Researcher: How does this antibody Fv sit on its target, a HIRAN domain-containing protein from Clostridia?

Target: MDSIYFAITGLNNYYSSKILKPGMIVKLEKDYNNDYDDEAIAVTLPYLGKVGYVANSVGTVPRGCYSAGRLYDKFGSYAYAAVKFVGKDFAIAEFLEDDFIKITIKFKLKEKRRKKHKNKA

Starting design: VH: EVQLVQSGAEVKKPGASVKVSCKASGYTDDLSSMHWVRQAPGQGLEWIGGIHLLAGKKYYRRKFQGRVTMTADTSTSTVYMELSSLRSEDTAVYYCARTEVDYTTPTYWIAYWGQGTLVTVSS VL: DVQVTQSPSSLSASVGDRVTITCRSSQSTDDGSSFSFLSWYLHKPGKAPQLLIYDASIRASGVPDRFSGSGSGTDFTLTISSLQPEDFATYYCLQFYNELYTFGQGTKVEIK

Predicted starting complex, target first:
């Protein structure tokens, strides 16, 4: 399937782009309490909470990226994405399908156990 | 290898304040958070609060809100916890602790601990 | 506030025994992934706590194979398959939920 990319914006309203790194997994959460955008998708990190939002306006959605509106129906209450690029005041991330991320997480757990046993052998 | 070294034991009177330091050495990840945990005599471990080193975000357990302040000095890799209006119940060993971060998972966990600092509040 | 309850509060055991400690939280961490925001620690008097298990089931580096963790949602278990003399200590679970950390009250494992 073709990759789905989106922009993370509003970073300077929280902790700036300094807390994001390429390869980092971020959580997407629907923000049902957003008075300004019924399609608001918050981007969160452990401990920090909200660190930005998925871009959803003409001025913020880059060419070739999905808006929050286009992404909204791709997941239930939450999803995950991988950060691909970090700019000065925005970032680009790749949306991870539910089945893919669940399988990837399970394989990482199995690989960590196998790697530990191998290192001790 | 991350090592956390805390300041020495303190004896305080009720109503005073105490400031405990925790210096990190070795490899540190700016995306980590630093936490303070205490154990009073005969009691279990109790999380007090934490600070994210890069973001500066702080969280305190409600019972300490208003009495605790956590700060970080990134130039010296040192985190501080100040606890004010001390009571005899604040007598405890205070530990600093630091999370491990794995960028490829959505979880962080406390992995590294300082040696502990005994704070005695004598009435 | 999240409440985290361990069971039992204390136990007596002999070297070689299988020990099981449970941890129950008032709040689930299940988000549909395999990851849980629950970890287990060992604590001896005069020493710093030591991480044993994170993400409910992943053994930390250098932790012997006799330690294992399991569970999800609100119910978690630490198992020591064959208790060794150095394992007599107090054990704590720790949950991260909604930006806060909460310890269980602890389980003291004593020599019989």
């Amino acid at each position: 399937m073709d990759s789905i990319y989106f922009a993370i914006t509003g970073l300077n309203n929280y902790y700036s782009s300094k807390i994001l790194k390429p390869g980092m997994i971020v959580k997407l959460e629907k923000d049902y309490n957003n008075d300004y955008d019924d399609e608001a998708i918050a981007v969160t990190l452990p401990y920090l909470g909200k660190v930005g939002y998925v871009a959803n306006s003409v001025g913020t959605v880059p060419r070739g990226c999905y808006s929050a509106g286009r992404l909204y129906d791709k997941f239930g209450s939450y999803a995950y994405a991988a950060v691909k690029f970090v700019g000065k005041d925005f970032a680009i991330a790749e949306f991870l399908e539910d089945d893919f991320i669940k399988i990837t997480i399970k394989f990482k757990l199995k690989e960590k156990r196998r790697k530990k046993h191998k290192n001790k052998a | 290898e991350v090592q956390l070294v805390q300041s020495g034991a303190e004896v305080k009177k009720p109503g005073a304040s105490v400031k405990v330091s925790c210096k990190a050495s070795g490899y540190t990840d700016d995306l980590s958070s630093m936490h303070w945990v205490r154990q009073a005599p005969g009691q279990g471990l109790e999380w007090i609060g934490g600070i994210h080193l890069l973001a500066g975000k702080k969280y305190y357990r409600r019972k300490f809100q208003g009495r605790v302040t956590m700060t970080a000095d990134t130039s010296t890799s040192t985190v501080y916890m100040e606890l004010s209006s001390l009571r005899s119940e604040d007598t405890a060993v205070y530990y600093c602790a630091r999370t491990e971060v794995d960028y490829t998972t959505p979880t962080y966990w406390i992995a590294y601990w300082g040696q502990g600092t005994l704070v005695t509040v004598s009435s | 506030d999240v409440q985290v309850t361990q069971s039992p509060s204390s136990l007596s055991a002999s070297v070689g025994d299988r020990v099981t400690i449970t941890c129950r939280s008032s709040q689930s961490t299940d988000d549909g992934s395999s990851f849980s925001f629950l970890s287990w620690y060992l604590h001896k008097p005069g020493k710093a706590p030591q991480l044993l298990i994170y993400d409910a089931s992943i053994r930390a580096s250098g932790v012997p194979d006799r330690f294992s963790g399991s569970g999800s949602g609100t119910d978690f278990t630490l198992t020591i398959s064959s208790l060794q003399p150095e394992d007599f200590a107090t054990y704590y679970c720790l949950q991260f939920y909604n930006e806060l950390y909460t310890f269980g009250q602890g389980t003291k494992v004593e020599i019989k």

Modeller: All structures and outcomes here are computed, not measured. Binder residues carry HC or LC for heavy or light chain, numbered sequentially along each; the rest are the target's.

Both chains surround the target's loop residue Tyr47, which hydrogen-bonds to the backbone of HC Gly50 and HC Ile51. CDR-H2 also covers Tyr15, Lys18, Ile19 and Leu48. HC Tyr103 pairs backbones with Ile25, and LC Asp31 forms a salt bridge with Lys27.

Researcher: LC Arg59 in CDR-L2 grazes Lys116. Does LC Arg59→His weaken binding?

Modeller: No, predicted binding looks unaffected, so arginine stays. Histidine only brushes Arg113, suggesting a peripheral position.

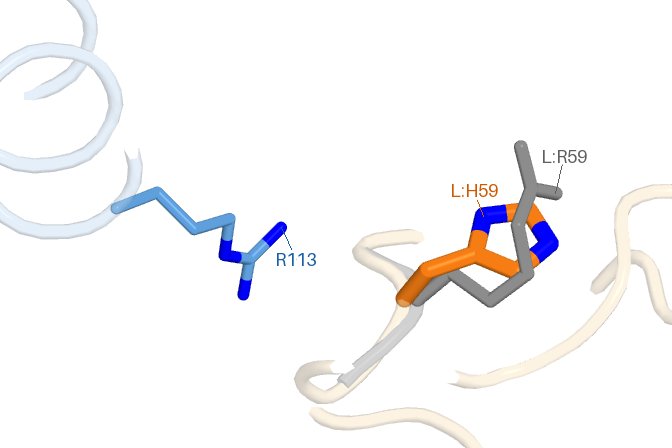
LC Arg59→His near Arg113, with the old binder overlaid on the new pose, the old side chain gray, the new orange and the target blue. Dashes in these pictures mark polar contacts in a single prediction; the text counts only contacts that most of the models share.

Researcher: HC Lys57 in CDR-H2 lies against Tyr15 and Leu48. How does HC Lys57→Trp affect affinity?

Modeller: Predicted affinity decreases. The mutant has no reliable pose, so crowding by the bulky ring is only a guess.

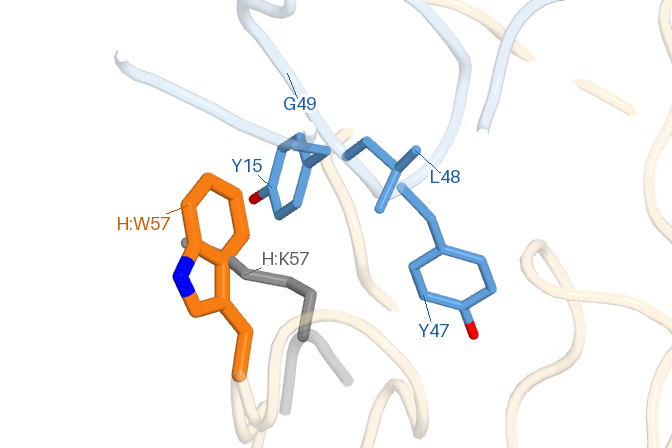
HC Lys57→Trp with Tyr15, Tyr47 and Leu48.

Researcher: LC Ser61 in CDR-L2 has no consistent contact. How does LC Ser61→Gly fare?

Modeller: About equally in the predictions, and it isn't kept. Glycine just reaches Lys116, probably too lightly to matter.

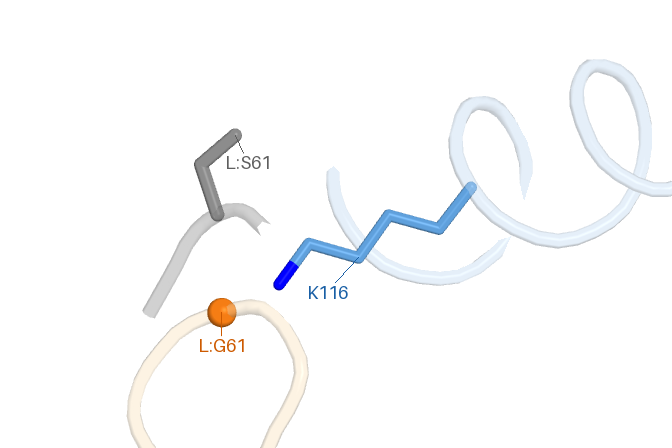
LC Ser61→Gly near Lys116.

Researcher: HC Ala55 in CDR-H2 nestles against Tyr15 and Leu48. Is HC Ala55→Gly a gain, a loss or neutral?

Modeller: A large predicted loss, with no trustworthy pose. Removing the methyl may both leave a hydrophobic gap and loosen the loop.

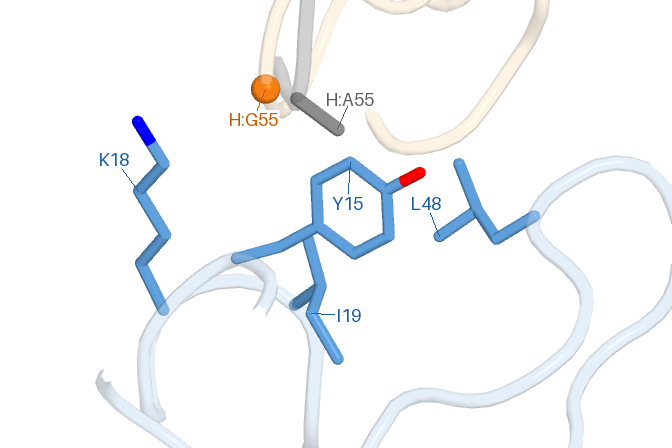
HC Ala55→Gly overlaid on the earlier pose, with Tyr15, Lys18, Ile19 and Leu48.

Researcher: LC Ala60 in CDR-L2 lacks a lasting contact. How does the LC Ala60→Gly mutant bind?

Modeller: It is predicted to bind much like the starting design, which remains the best design so far. Glycine makes no steady contact either; this methyl seems dispensable.

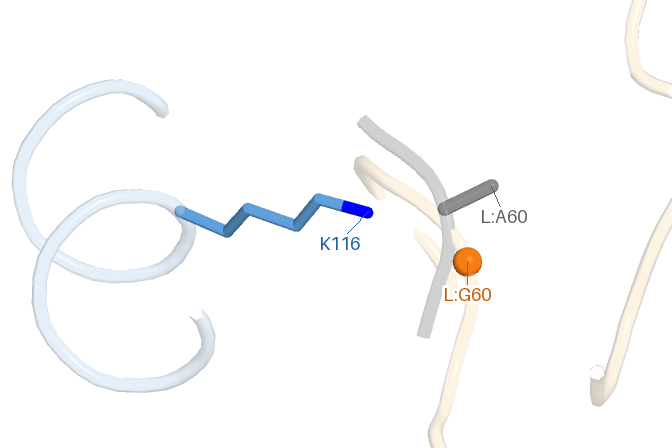
LC Ala60→Gly with Lys116.

Researcher: HC Thr104 in CDR-H3 hydrogen-bonds to Lys108. Does HC Thr104→Ser weaken binding?

Modeller: No, modelled binding looks unchanged, and threonine stays. Serine rests against Lys108 without the hydrogen bond, so that bond probably contributes little.

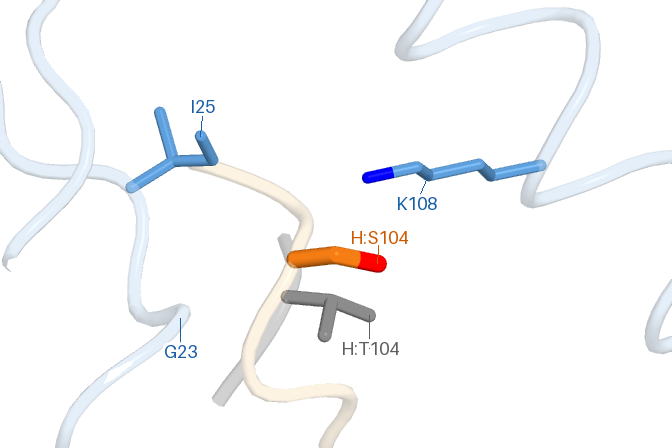
HC Thr104→Ser with Gly23, Ile25 and Lys108.

Researcher: LC Ser33 in CDR-L1 skims Tyr80 and Ile105. What does LC Ser33→Gly do to affinity?

Modeller: Predicted affinity increases, and the replacement carries forward. The pose shifts: the LC Ser34 backbone hydrogen-bonds to Tyr80 and HC Pro106 meets Ile25, while HC Ser33 and HC His35 leave Tyr47. Glycine's flexibility may let the loop settle differently.

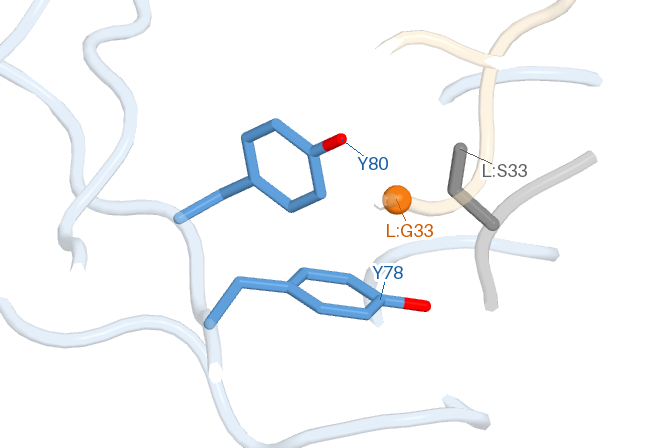
LC Ser33→Gly near Tyr78 and Tyr80, with the old binder overlaid on the new pose.

Researcher: HC Lys57, still against Tyr15 and Leu48, now also hydrogen-bonds to the Leu48 backbone. How does HC Lys57→Pro fare?

Modeller: Far worse, by prediction. The binder shifts, and proline touches only Leu48. It lacks lysine's reach and hydrogen-bond donors, and may also distort the loop.

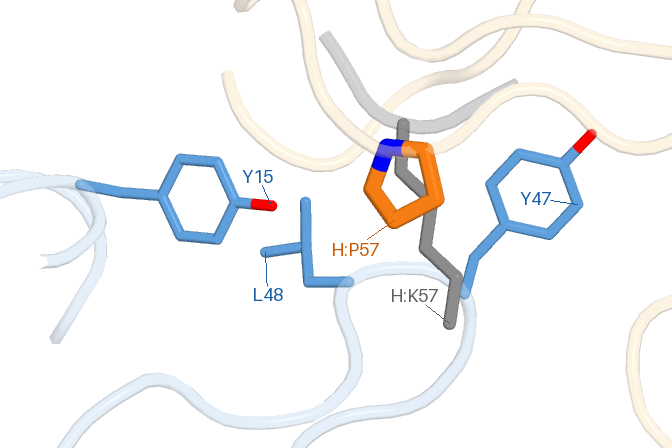
HC Lys57→Pro near Tyr15, Tyr47 and Leu48, with the old binder overlaid on the new pose.

Researcher: The framework residue LC Tyr54 leans on Leu109 and Arg113. Gain, loss or neutral for LC Tyr54→Leu?

Modeller: A predicted loss. Leucine hardly reaches either residue, suggesting that the longer, flat aromatic side chain spans this gap better.

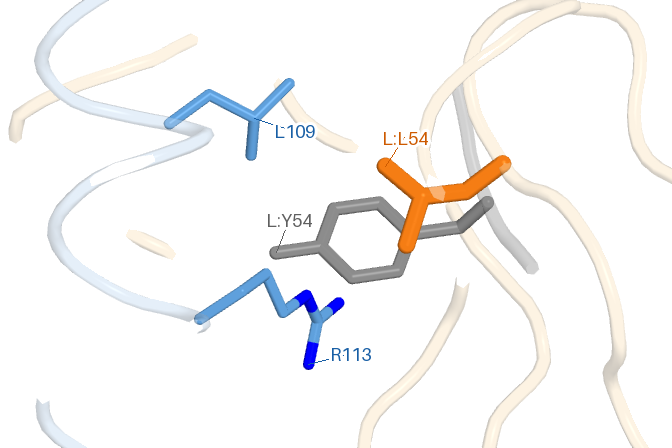
LC Tyr54→Leu with Leu109 and Arg113.

Researcher: LC Phe96 in CDR-L3 sits against Tyr47. How does LC Phe96→Lys bind compared with the best design so far?

Modeller: About as tightly, as modelled, so phenylalanine stays. Lysine still meets Tyr47 and hydrogen-bonds to the Pro46 backbone. Its long hydrocarbon stem plausibly stands in for the ring.

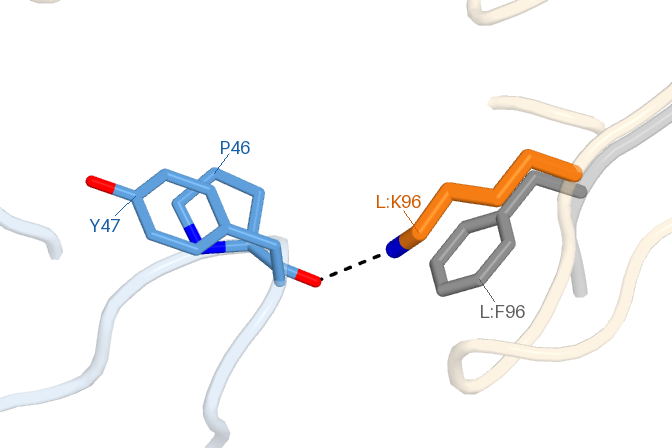
LC Phe96→Lys with Pro46 and Tyr47.

Researcher: HC Leu54 in CDR-H2 covers helical Lys18 and Ile19, its backbone hydrogen-bonding to Lys18. Does HC Leu54→Gln weaken binding?

Modeller: Yes, it is predicted to. Glutamine touches both residues, but the hydrogen bond disappears. A polar amide probably suits Ile19 and the stem of Lys18 less well.

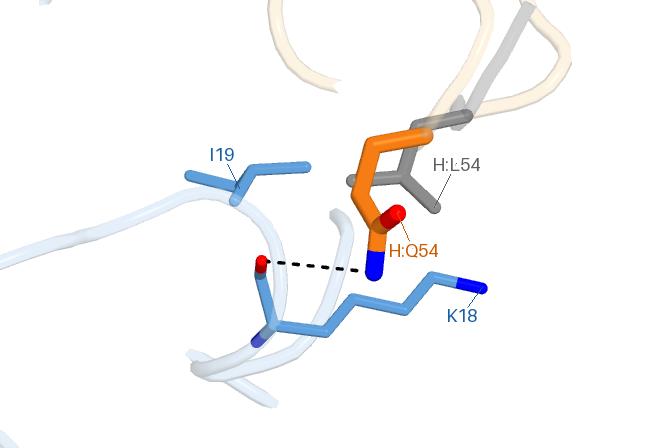
HC Leu54→Gln with Lys18 and Ile19.

Researcher: HC Pro106 in CDR-H3 contacts Ile25 and Tyr80, while LC Tyr101 in CDR-L3 touches and hydrogen-bonds to Tyr47. How does HC Pro106→Leu/LC Tyr101→Phe affect affinity?

Modeller: Computed affinity increases, and both replacements are kept. Leucine adds contact with Pro46, while phenylalanine has no steady partner. In a shifted pose, Tyr47 hydrogen-bonds to the backbones of HC Gly50 and HC Lys57. Fuller hydrophobic packing or a reseated Tyr47 could explain it, but neither replacement can be credited alone.

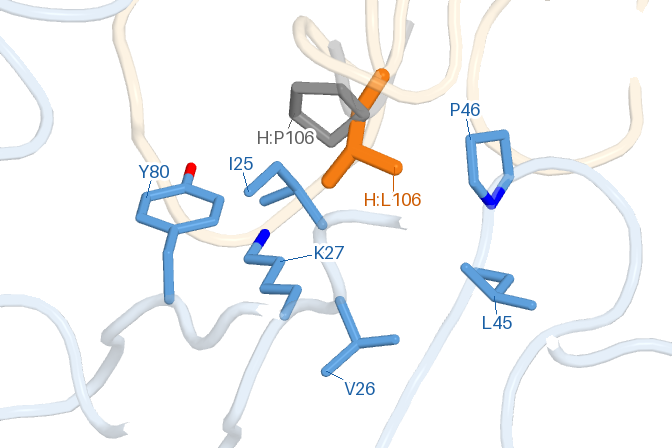
HC Pro106→Leu with Ile25, Pro46 and Tyr80.

Researcher: LC Phe96 still adjoins Tyr47. How does LC Phe96→Ala fare?

Modeller: Worse, in the predictions. Alanine loses the contact, and HC Lys57 also lets go of Tyr47. Since lysine is tolerated in the earlier background, reach seems more important than aromaticity.

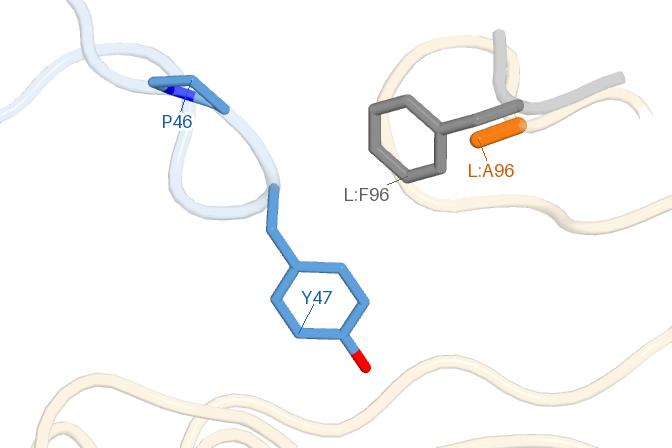
LC Phe96→Ala with Pro46 and Tyr47.

Researcher: HC Val101 in CDR-H3 makes no stable contact. Is HC Val101→Tyr a gain, a loss or neutral?

Modeller: A predicted gain, carried forward. Tyrosine takes over contact with Pro46 from HC Tyr108, and HC Tyr103 picks up Lys21 and Gly23. The ring probably fills space that valine cannot reach.

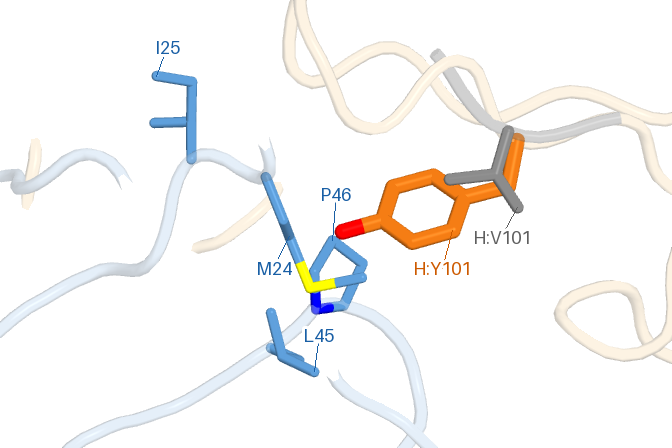
HC Val101→Tyr with Met24, Ile25, Leu45 and Pro46.

Researcher: HC Lys57 now touches Tyr15 and Tyr47, its backbone hydrogen-bonding to the latter. HC Tyr103 covers Lys21, Gly23 and Met24 and pairs backbones with Ile25. How does HC Lys57→Trp/HC Tyr103→Val bind?

Modeller: It is predicted to bind far more weakly than the best design so far, with no dependable pose to explain why. The tryptophan alone is unfavorable in the starting design, but valine's share is unknown.

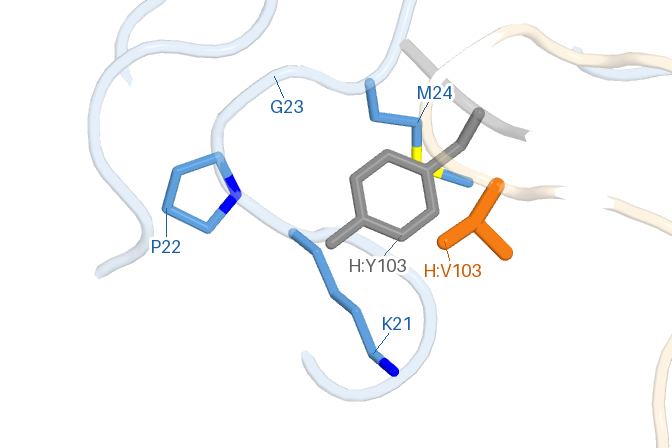
HC Tyr103→Val with Lys21, Pro22, Gly23 and Met24.

Researcher: Which design comes out best?

Modeller: The one carrying HC Val101→Tyr/HC Pro106→Leu/LC Ser33→Gly/LC Tyr101→Phe. Its predicted binding is far better than the starting design's, and its interface is modelled with confidence.

Final design: VH: EVQLVQSGAEVKKPGASVKVSCKASGYTDDLSSMHWVRQAPGQGLEWIGGIHLLAGKKYYRRKFQGRVTMTADTSTSTVYMELSSLRSEDTAVYYCARTEYDYTTLTYWIAYWGQGTLVTVSS VL: DVQVTQSPSSLSASVGDRVTITCRSSQSTDDGGSFSFLSWYLHKPGKAPQLLIYDASIRASGVPDRFSGSGSGTDFTLTISSLQPEDFATYYCLQFYNELFTFGQGTKVEIK

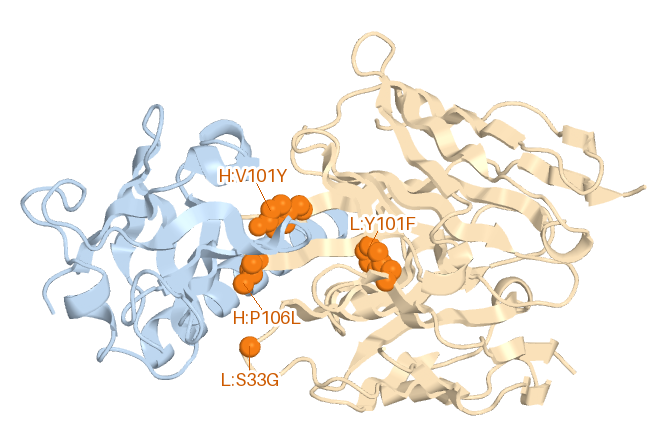
The final complex, with the target pale blue, the binder pale orange and side chains that differ from the start as orange spheres.

Researcher: What does this target want from a binder?

Modeller: The predictions favor enclosing its Pro46–Leu48 loop. Tyr47 takes backbone hydrogen bonds from CDR-H2 and packing from rings such as HC His52, HC Tyr59 and HC Tyr108, plus a side chain with enough reach at LC 96. The neighboring patch of Tyr15, Lys18 and Ile19 suits hydrophobic HC Leu54, the methyl of HC Ala55 and long, flexible HC Lys57.

They also favor an aromatic at HC 101 against Pro46, glycine at LC 33, and HC Leu106 together with LC Phe101. They argue against tryptophan or proline at HC 57, glutamine at HC 54, and trimming HC Ala55, LC Tyr54 or LC Phe96. The replacements at LC 59–61, on the fringe of the interface, make little predicted difference.